Changing an Antibody Against a Small CPxCG-Related Zinc Finger Protein

Our target is a small bacterial CPxCG-related zinc finger protein: MNRIDRAFDTRPDLEREWLQDNTWCDACGEADLGMTSPYEYEQDGRIYVEGQCRRCGRQVRSEVKVENAG

We start from this antibody Fv, with its heavy chain (HC) and light chain (LC) each numbered sequentially: VH: EVQLVESGGGLVQPGGSLRLSCAASGFTSSKYFAHWVRQAPGKGLEWVASIGSKGRYISYADSVKGRFTISADTSKNTAYLQMNSLRAEDTAVYYCARHEWAVIGPTIRIYDTDYWGQGTLVTVSS VL: DIQMTQSPSSLSASVGDRVTITCRASQSILYYLAWYQQKPGKAPKLLIYSASSLQSGVPSRFSGSRSGTDFTLTISSLQPEDFATYYCQQSFGLFLWTFGQGTKVEIK

This is the structural model for those sequences.
Amino acid sequence: MNRIDRAFDTRPDLEREWLQDNTWCDACGEADLGMTSPYEYEQDGRIYVEGQCRRCGRQVRSEVKVENAG
Amino acid sequence: EVQLVESGGGLVQPGGSLRLSCAASGFTSSKYFAHWVRQAPGKGLEWVASIGSKGRYISYADSVKGRFTISADTSKNTAYLQMNSLRAEDTAVYYCARHEWAVIGPTIRIYDTDYWGQGTLVTVSS
Amino acid sequence: DIQMTQSPSSLSASVGDRVTITCRASQSILYYLAWYQQKPGKAPKLLIYSASSLQSGVPSRFSGSRSGTDFTLTISSLQPEDFATYYCQQSFGLFLWTFGQGTKVEIK
Repeated sequence: MNRIDRAFDTRPDLEREWLQDNTWCDACGEADLGMTSPYEYEQDGRIYVEGQCRRCGRQVRSEVKVENAG
Repeated sequence: EVQLVESGGGLVQPGGSLRLSCAASGFTSSKYFAHWVRQAPGKGLEWVASIGSKGRYISYADSVKGRFTISADTSKNTAYLQMNSLRAEDTAVYYCARHEWAVIGPTIRIYDTDYWGQGTLVTVSS
Repeated sequence: DIQMTQSPSSLSASVGDRVTITCRASQSILYYLAWYQQKPGKAPKLLIYSASSLQSGVPSRFSGSRSGTDFTLTISSLQPEDFATYYCQQSFGLFLWTFGQGTKVEIK
């Protein structure tokens, strides 16, 4: 509901590259195909990066989450 | 169990070179960053360089750009730091550290894993 | 580049005291901040990740909080094993780490 746009282009080049490379495409059923035209926002305390799958062009959305590995 | 072991430290004259190694064992993930972090005697932690798995996403601190080169050999599960044109201010304990990530469906999980080696001492002195 | 300003540089405290250490980021890093403990001759040990989340195995007397670009590590009741140096570390750039200069906590 409350979406806060973020300036993806202010991230360092390597971070933008990493975020665009590490994706999941539901349509292709495959990880790491990458995305084009990335757009970043915050919603409900979570960070999202959205774009189009580099293979199929369908919308892909990544949630970026920091976790304890165990 | 997971383990990181640094090696290659020693005494070297200014202008000299050393190659540090960080051997990893017990890790199963193919998605990780390896980092070098140094600590001069009595001083704080200073990040030096990072490399992503498969040799991508390489970055350096300004203080070492042009003199140090980070690399990785995935077949040996080892990261390296080639240090050239060494200076007295490079004297420090050099730690390697690693953290991992995974793509789990639409979630990129970045694991704050606490994997550090015990360090290797580099002394640059005449 | 993101700079981390940590304060104080050192402090003296007694067992049982409440200890507060702060870091300020030079720009927004959201909640991507970690706190480390380091004892002499040892590698750093992760205490807090994501600004306020306690790492597994770390006692509950440790806590972290965030207000904007200001981050705080609190030890609610200092124990003898807590005398160490503490570092904040921003991880907003997942592989471009910046540490604060450290805070040495000494026994009074």

All the structures and effects that follow are a structural model's predictions, plausible but never verified by measurement.

The first mutant combines LC Leu30→Val with LC Tyr32→Phe, and the computed result is tighter binding. The shorter valine keeps its contact with target Ile47 and trades target Arg6 for Glu42, while LC Phe92 picks up Arg6. The ring at LC 32, now without its hydroxyl, touches target Ile47 as well as Val66. A fully nonpolar ring may suit that patch, though we cannot credit either swap alone. This mutant becomes the current lead.

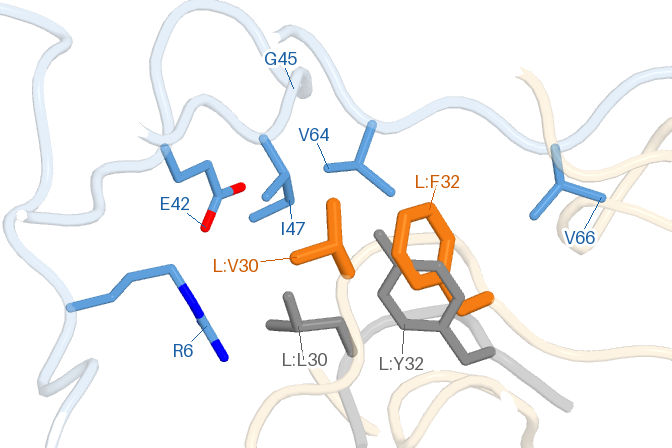
LC Leu30→Val and LC Tyr32→Phe, with old side chains in gray, new ones in orange, and target residues, including Arg6, Glu42, Ile47 and Val66, in blue. Only one of the repeated predictions is pictured each time, with dashes for its possible hydrogen bonds; the discussion ignores those that don't recur across predictions.

Next, LC Leu96→Pro appears inconsequential for predicted binding. Leucine rests against target Pro12, whereas proline only grazes it, so that contact probably contributes little. We keep the leucine.

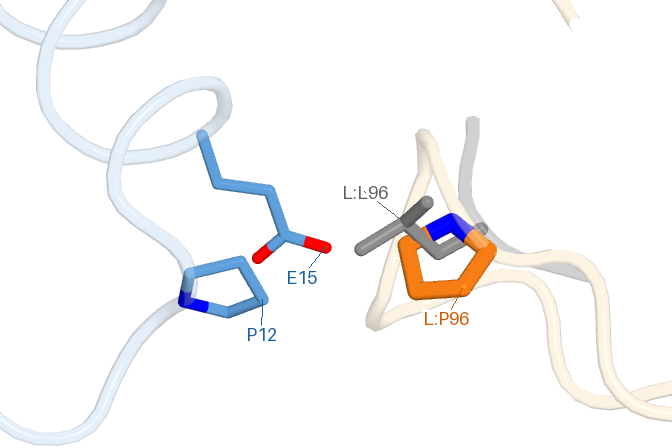
LC Leu96→Pro beside target Pro12 and Glu15.

Following HC Lys31→Thr, predicted affinity decreases relative to the current lead. Lysine forms a salt bridge with target Asp32, but the short, neutral threonine finds no lasting partner. HC Trp101 also loses its hydrogen bond to target Asn22, and HC Ile110 its contact with target Trp18. The charge pair may help seat this region, and lysine stays.

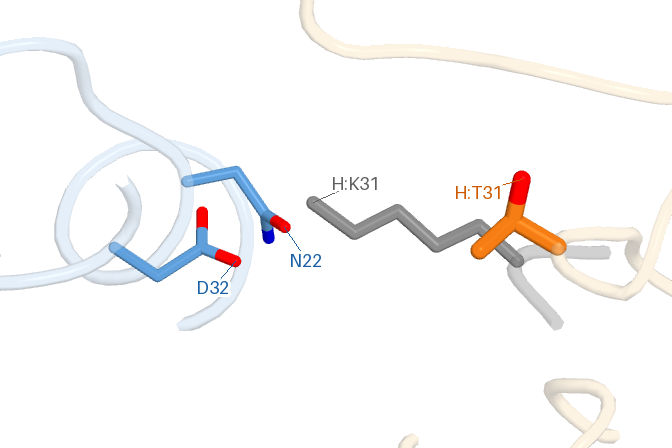
HC Lys31→Thr with target Asn22 and Asp32.

Now take LC Leu96→Tyr. Put simply, the binder is expected to stick just as before. The ring extends beyond target Pro12 to Leu14 and Glu15, but covering more surface here brings no evident benefit, and we leave the swap behind.

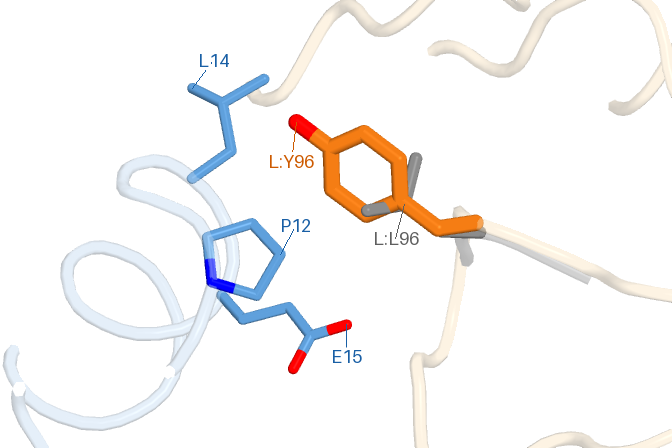
LC Leu96→Tyr near target Pro12, Leu14 and Glu15.

HC Gly105→Leu would, on this prediction, make binding weaker. Glycine only brushes target Trp24, and leucine settles against it. Some contacts also form elsewhere, but HC Trp101 loses its hydrogen bond to target Asn22, and HC Ile108 leaves target Val64. Glycine permits backbone shapes that other residues find costly, and this loop may need one. We retain it.

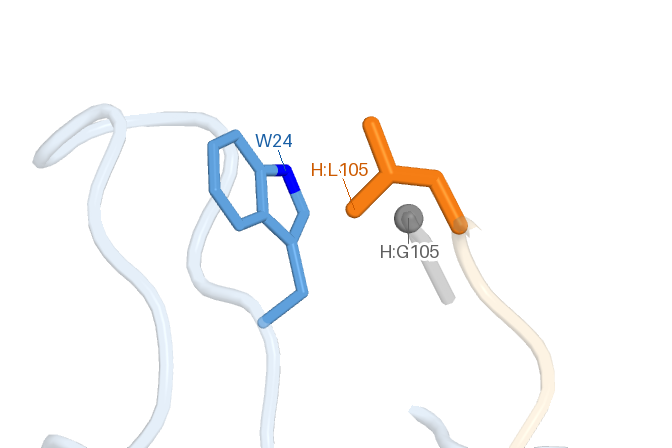
HC Gly105→Leu next to target Trp24.

For HC Trp101→His together with HC Ile110→Arg, the computation gives weaker binding. Histidine still meets target Trp18, but lacks tryptophan's packing and hydrogen bond with target Asn22. Arginine preserves the backbone bonds to target Lys65 and Glu67 and the contact with Val66, yet gives up Trp18. Either the smaller ring or a charge in a nonpolar spot could be responsible, and neither swap is kept.

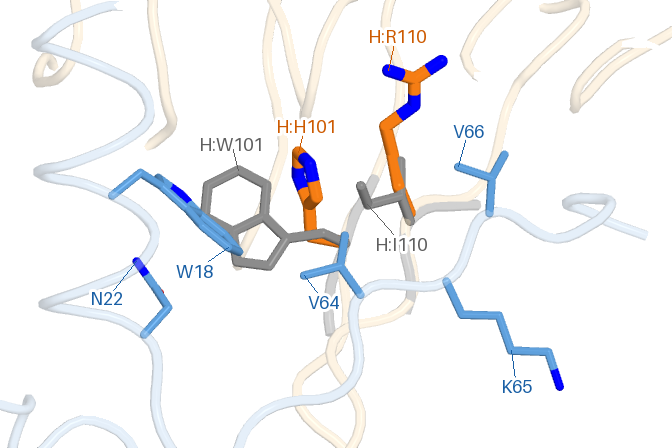
HC Trp101→His and HC Ile110→Arg among target Trp18, Asn22, Val64, Lys65 and Val66.

The pairing of HC Tyr111→Phe with LC Val30→Phe appears to make no real difference to modelled binding. HC 111 lies against target Glu67 and Ala69 with or without its hydroxyl. The ring at LC 30 adds target Gly45 and Arg46 to valine's contacts with Glu42 and Ile47. Both positions seem tolerant, unless the effects cancel, and the current lead stands.

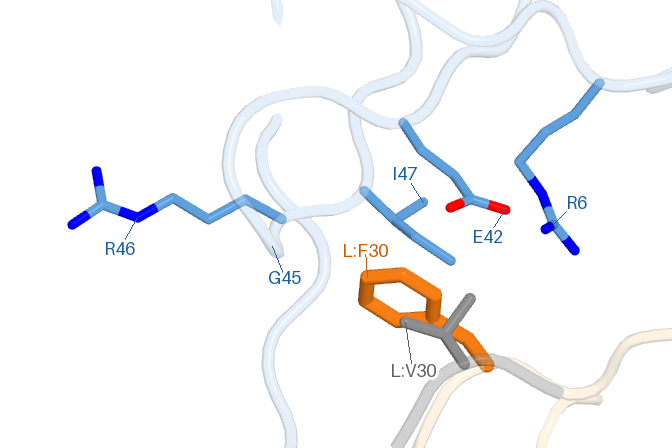
LC Val30→Phe with target Arg6, Glu42, Gly45, Arg46 and Ile47.

With HC Phe33→Tyr, computed affinity falls below that of the current lead. Both rings pack against target Trp18, and tyrosine even adds a hydrogen bond to it, so the contacts do not explain the loss. Perhaps removing water from the hydroxyl costs more than the bond repays. Phenylalanine stays.

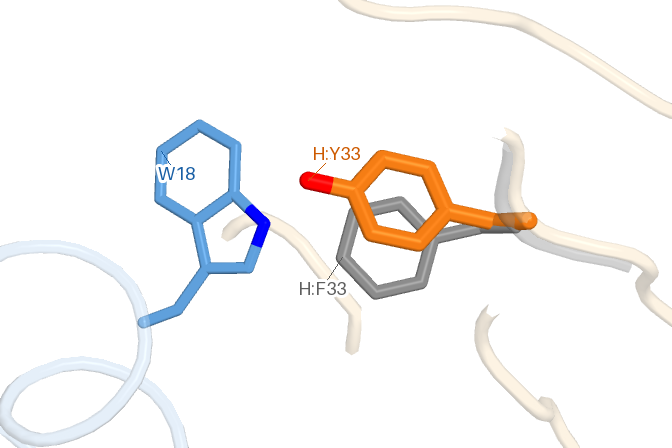
HC Phe33→Tyr beside target Trp18.

In plain terms, HC Pro106→Asn is predicted to make the binder stick more tightly. Both residues form a backbone hydrogen bond with the backbone of target Glu63, and what changes is that neighboring HC Thr107 now leans on that glutamate. Releasing proline's constraint may let the loop lie more comfortably along the target's strand. Asparagine joins the current lead.

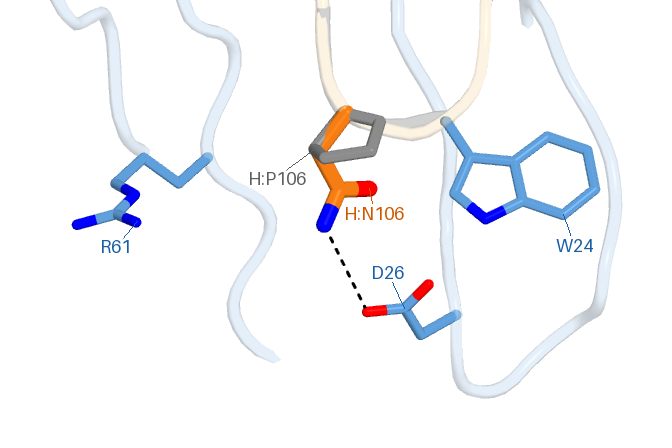
HC Pro106→Asn near target Trp24, Asp26 and Arg61.

Consider HC Ile110→Leu with LC Phe92→Tyr. On this prediction, they would weaken binding. Leucine keeps isoleucine's packing against target Trp18 and Val66, along with its backbone bonds. Tyrosine keeps the contact with target Arg11 and adds hydrogen bonds to Arg6, Arg11 and Glu40. Nothing in these contacts accounts for the decline, and we cannot tell which swap causes it. Both are dropped.

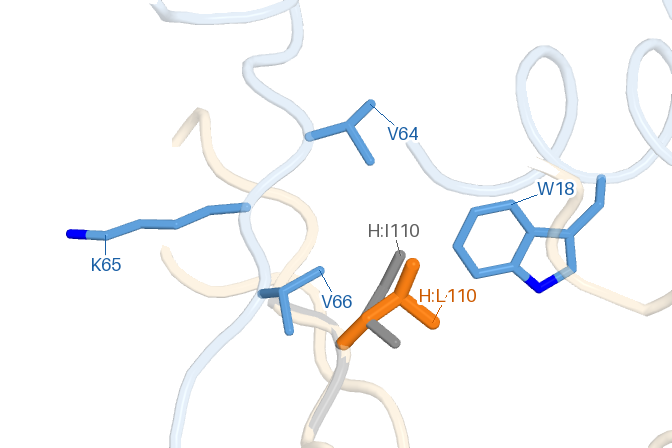
HC Ile110→Leu with target Trp18, Val64, Lys65 and Val66.

Computed binding for HC Arg56→Lys is essentially unaltered. Arginine forms salt bridges with target Glu17 and Asp21, while lysine pairs only with Asp21. A positive charge reaching Asp21 may be enough, but with nothing gained we keep arginine.

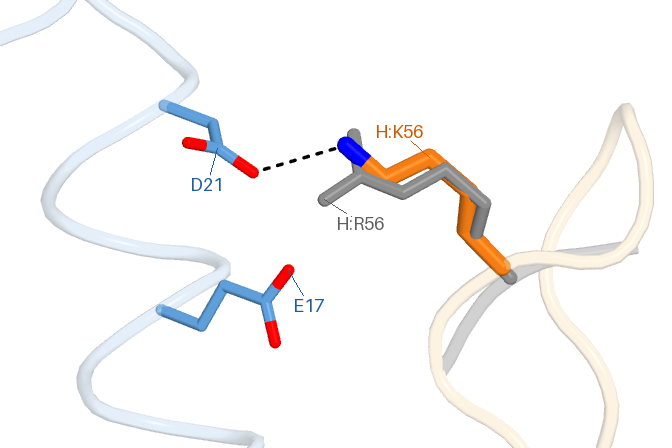
HC Arg56→Lys facing target Glu17 and Asp21.

HC Asp112→Pro appears beneficial to binding in the model. Aspartate touches target Val66 and makes a backbone hydrogen bond with Glu67. Proline gives up that bond but packs along target Val66, Glu67 and Asn68. Around it, HC Tyr111 shifts from target Glu67 to Asn68, and LC Tyr49 trades Glu67 for contact with Val66 and a hydrogen bond to Asn68. Better packing, a stiffer loop or the removal of a negative charge near Glu67 could each help. We carry the proline forward.

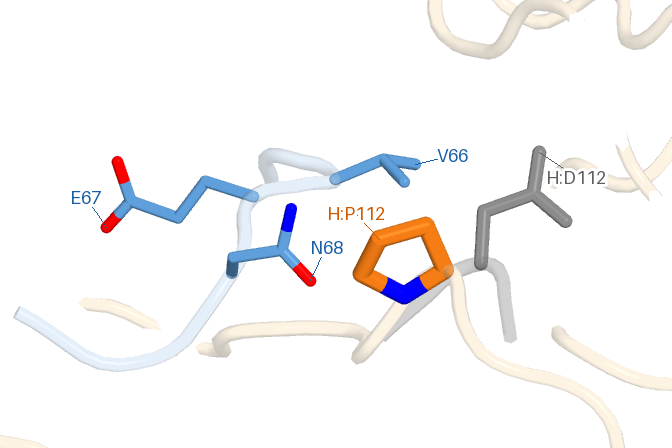
HC Asp112→Pro alongside target Val66, Glu67 and Asn68.

After HC Thr107→Tyr, modelled affinity decreases against this new lead. Threonine touches target Lys65, and tyrosine reaches Glu63 too. However, HC Ile108 and LC Phe32 both lose target Val64, and LC Leu96 loses target Glu15. The bulky ring may disturb the wider fit, so threonine remains.

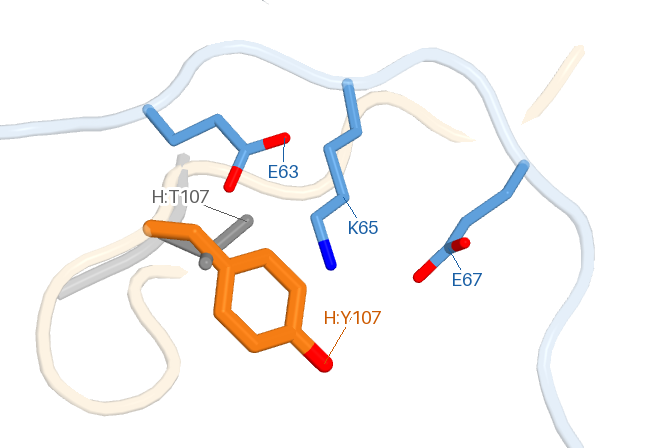
HC Thr107→Tyr with target Glu63, Lys65 and Glu67.

LC Leu94→Ile, simply put, is expected to leave the binder sticking about as well as before. Both isomers touch target Trp18. Isoleucine adds target Leu19, while LC Tyr49 loses target Val66. Either nonpolar shape seems to serve, and the current lead is unchanged.

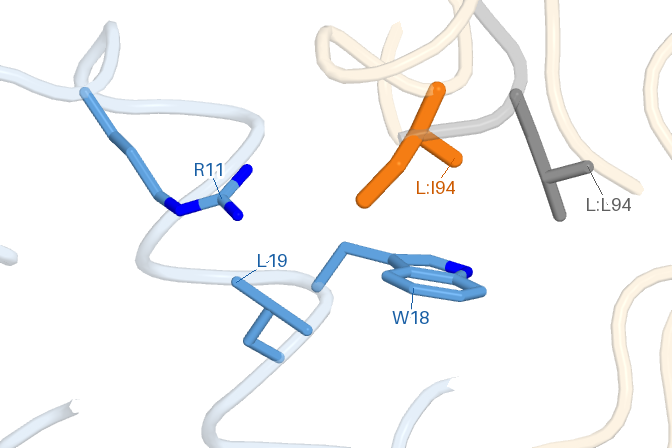
LC Leu94→Ile near target Arg11, Trp18 and Leu19.

The prediction for HC Val103→Thr is that binding would be weaker. Valine sits against target Asn22, whereas threonine only skims Asn22, Thr23, Trp24 and Asp32. The side chains are similar in size, which suggests that a methyl group suits this spot better than a hydroxyl. We keep valine.

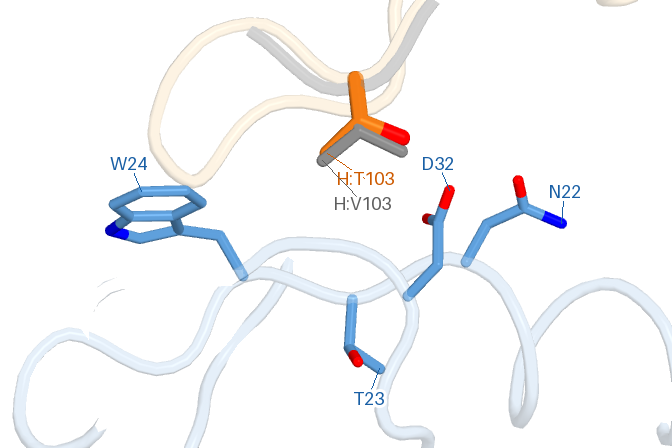
HC Val103→Thr among target Asn22, Thr23, Trp24 and Asp32.

For LC Val30→Ile, the computation gives about the same binding. Isoleucine holds on to target Ile47 and exchanges Glu42 for Arg6, recalling the original leucine. Every side chain tried here reaches Ile47, which may matter more than its exact shape. Valine stays in the current lead.

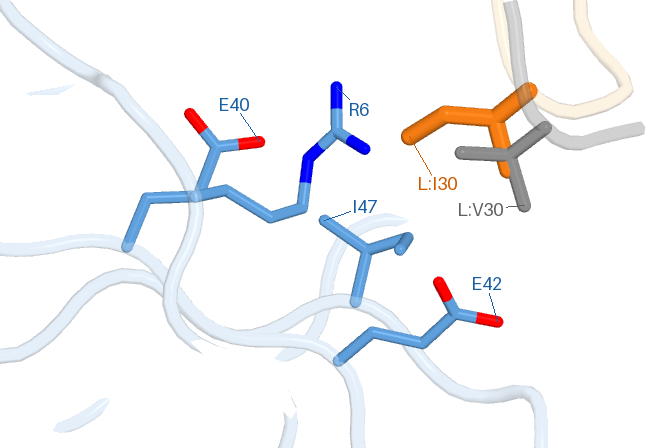
LC Val30→Ile with target Arg6, Glu40, Glu42 and Ile47.

HC Tyr57→Leu combined with HC Trp101→Ser appears severely detrimental to predicted binding. Leucine still touches target Glu17 and Trp18, and adds Leu14, but cannot supply tyrosine's hydrogen bond to Asp21. Serine stays in contact with target Trp18 but loses both packing and hydrogen bonding with Asn22. LC Phe95 comes away from Trp18 as well. Removing these aromatics probably loosens the fit around the target's helix, although we cannot divide the blame. Neither swap is kept.

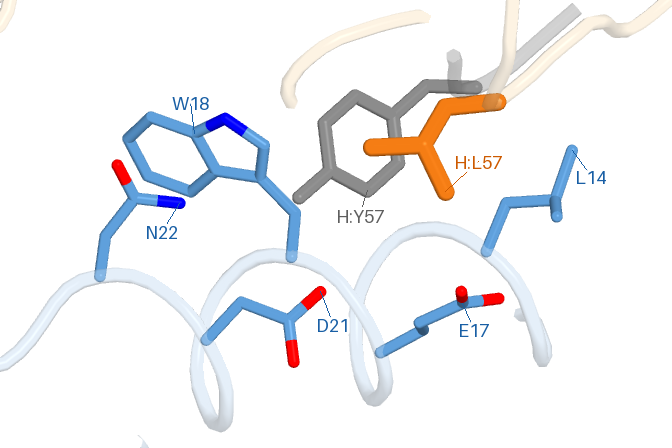
HC Tyr57→Leu beside target Leu14, Glu17, Trp18, Asp21 and Asn22.

Following HC Arg109→Asn, predicted affinity is maintained at about the level of the current lead. Arginine lies against target Glu67 and forms a salt bridge with it, while asparagine hydrogen bonds to its backbone instead. One interaction may compensate for the other, and we retain arginine.

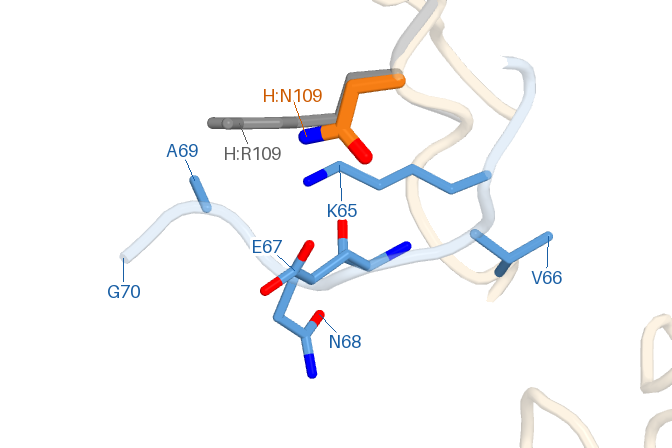
HC Arg109→Asn along target Lys65 through Gly70.

That leaves the best design with LC Leu30→Val, LC Tyr32→Phe, HC Pro106→Asn and HC Asp112→Pro. It is predicted to bind far better than the starting antibody, and its interface is modelled with confidence.

Here is its sequence: VH: EVQLVESGGGLVQPGGSLRLSCAASGFTSSKYFAHWVRQAPGKGLEWVASIGSKGRYISYADSVKGRFTISADTSKNTAYLQMNSLRAEDTAVYYCARHEWAVIGNTIRIYPTDYWGQGTLVTVSS VL: DIQMTQSPSSLSASVGDRVTITCRASQSIVYFLAWYQQKPGKAPKLLIYSASSLQSGVPSRFSGSRSGTDFTLTISSLQPEDFATYYCQQSFGLFLWTFGQGTKVEIK

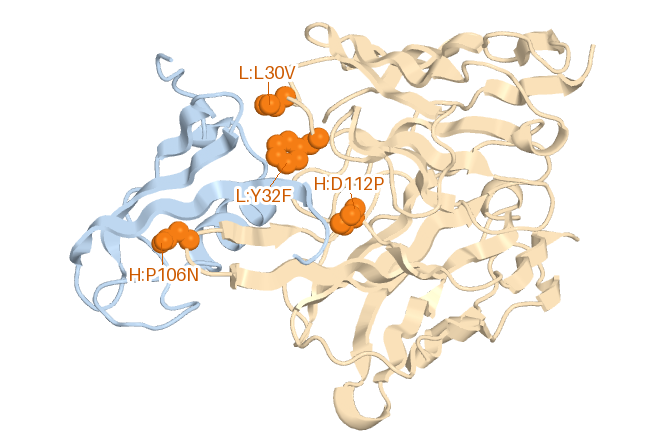
The whole final complex, with the target in pale blue, the binder in pale orange, and side chains that differ from the start as orange spheres.

So what does this target want from a binder? Around target Trp18 and Asn22, the predictions favor aromatic and nonpolar side chains: HC Phe33, Tyr57, Trp101, Val103, Ile108 and Ile110, with LC Leu94 and Phe95. Of these, HC Tyr57 and Trp101 also offer hydrogen bonds to target Asp21 and Asn22, though they and HC Ile110 are changed only in paired swaps. Nearby acids are met by positive charges, with lysine at HC 31 for target Asp32 and arginine or lysine at HC 56 for target Asp21.

Along the target's strand from Glu63 to Glu67, the predictions favor backbone pairing through HC 106, 108 and 110, supported by glycine at HC 105, asparagine at HC 106 and proline at HC 112. They also favor nonpolar residues at LC 30 and 32 over target Ile47 and Val66. There is room for variation at LC 30, 94 and 96 and at HC 109.

The changes to avoid, on these predictions, are added bulk at HC 105 or 107, a hydroxyl at HC 33 or 103, loss of the charge at HC 31, and above all the joint removal of the rings at HC 57 and 101. Extra contacts alone are a poor guide, and the favored designs preserve the fit around target Trp18 while settling the HC loop along the strand.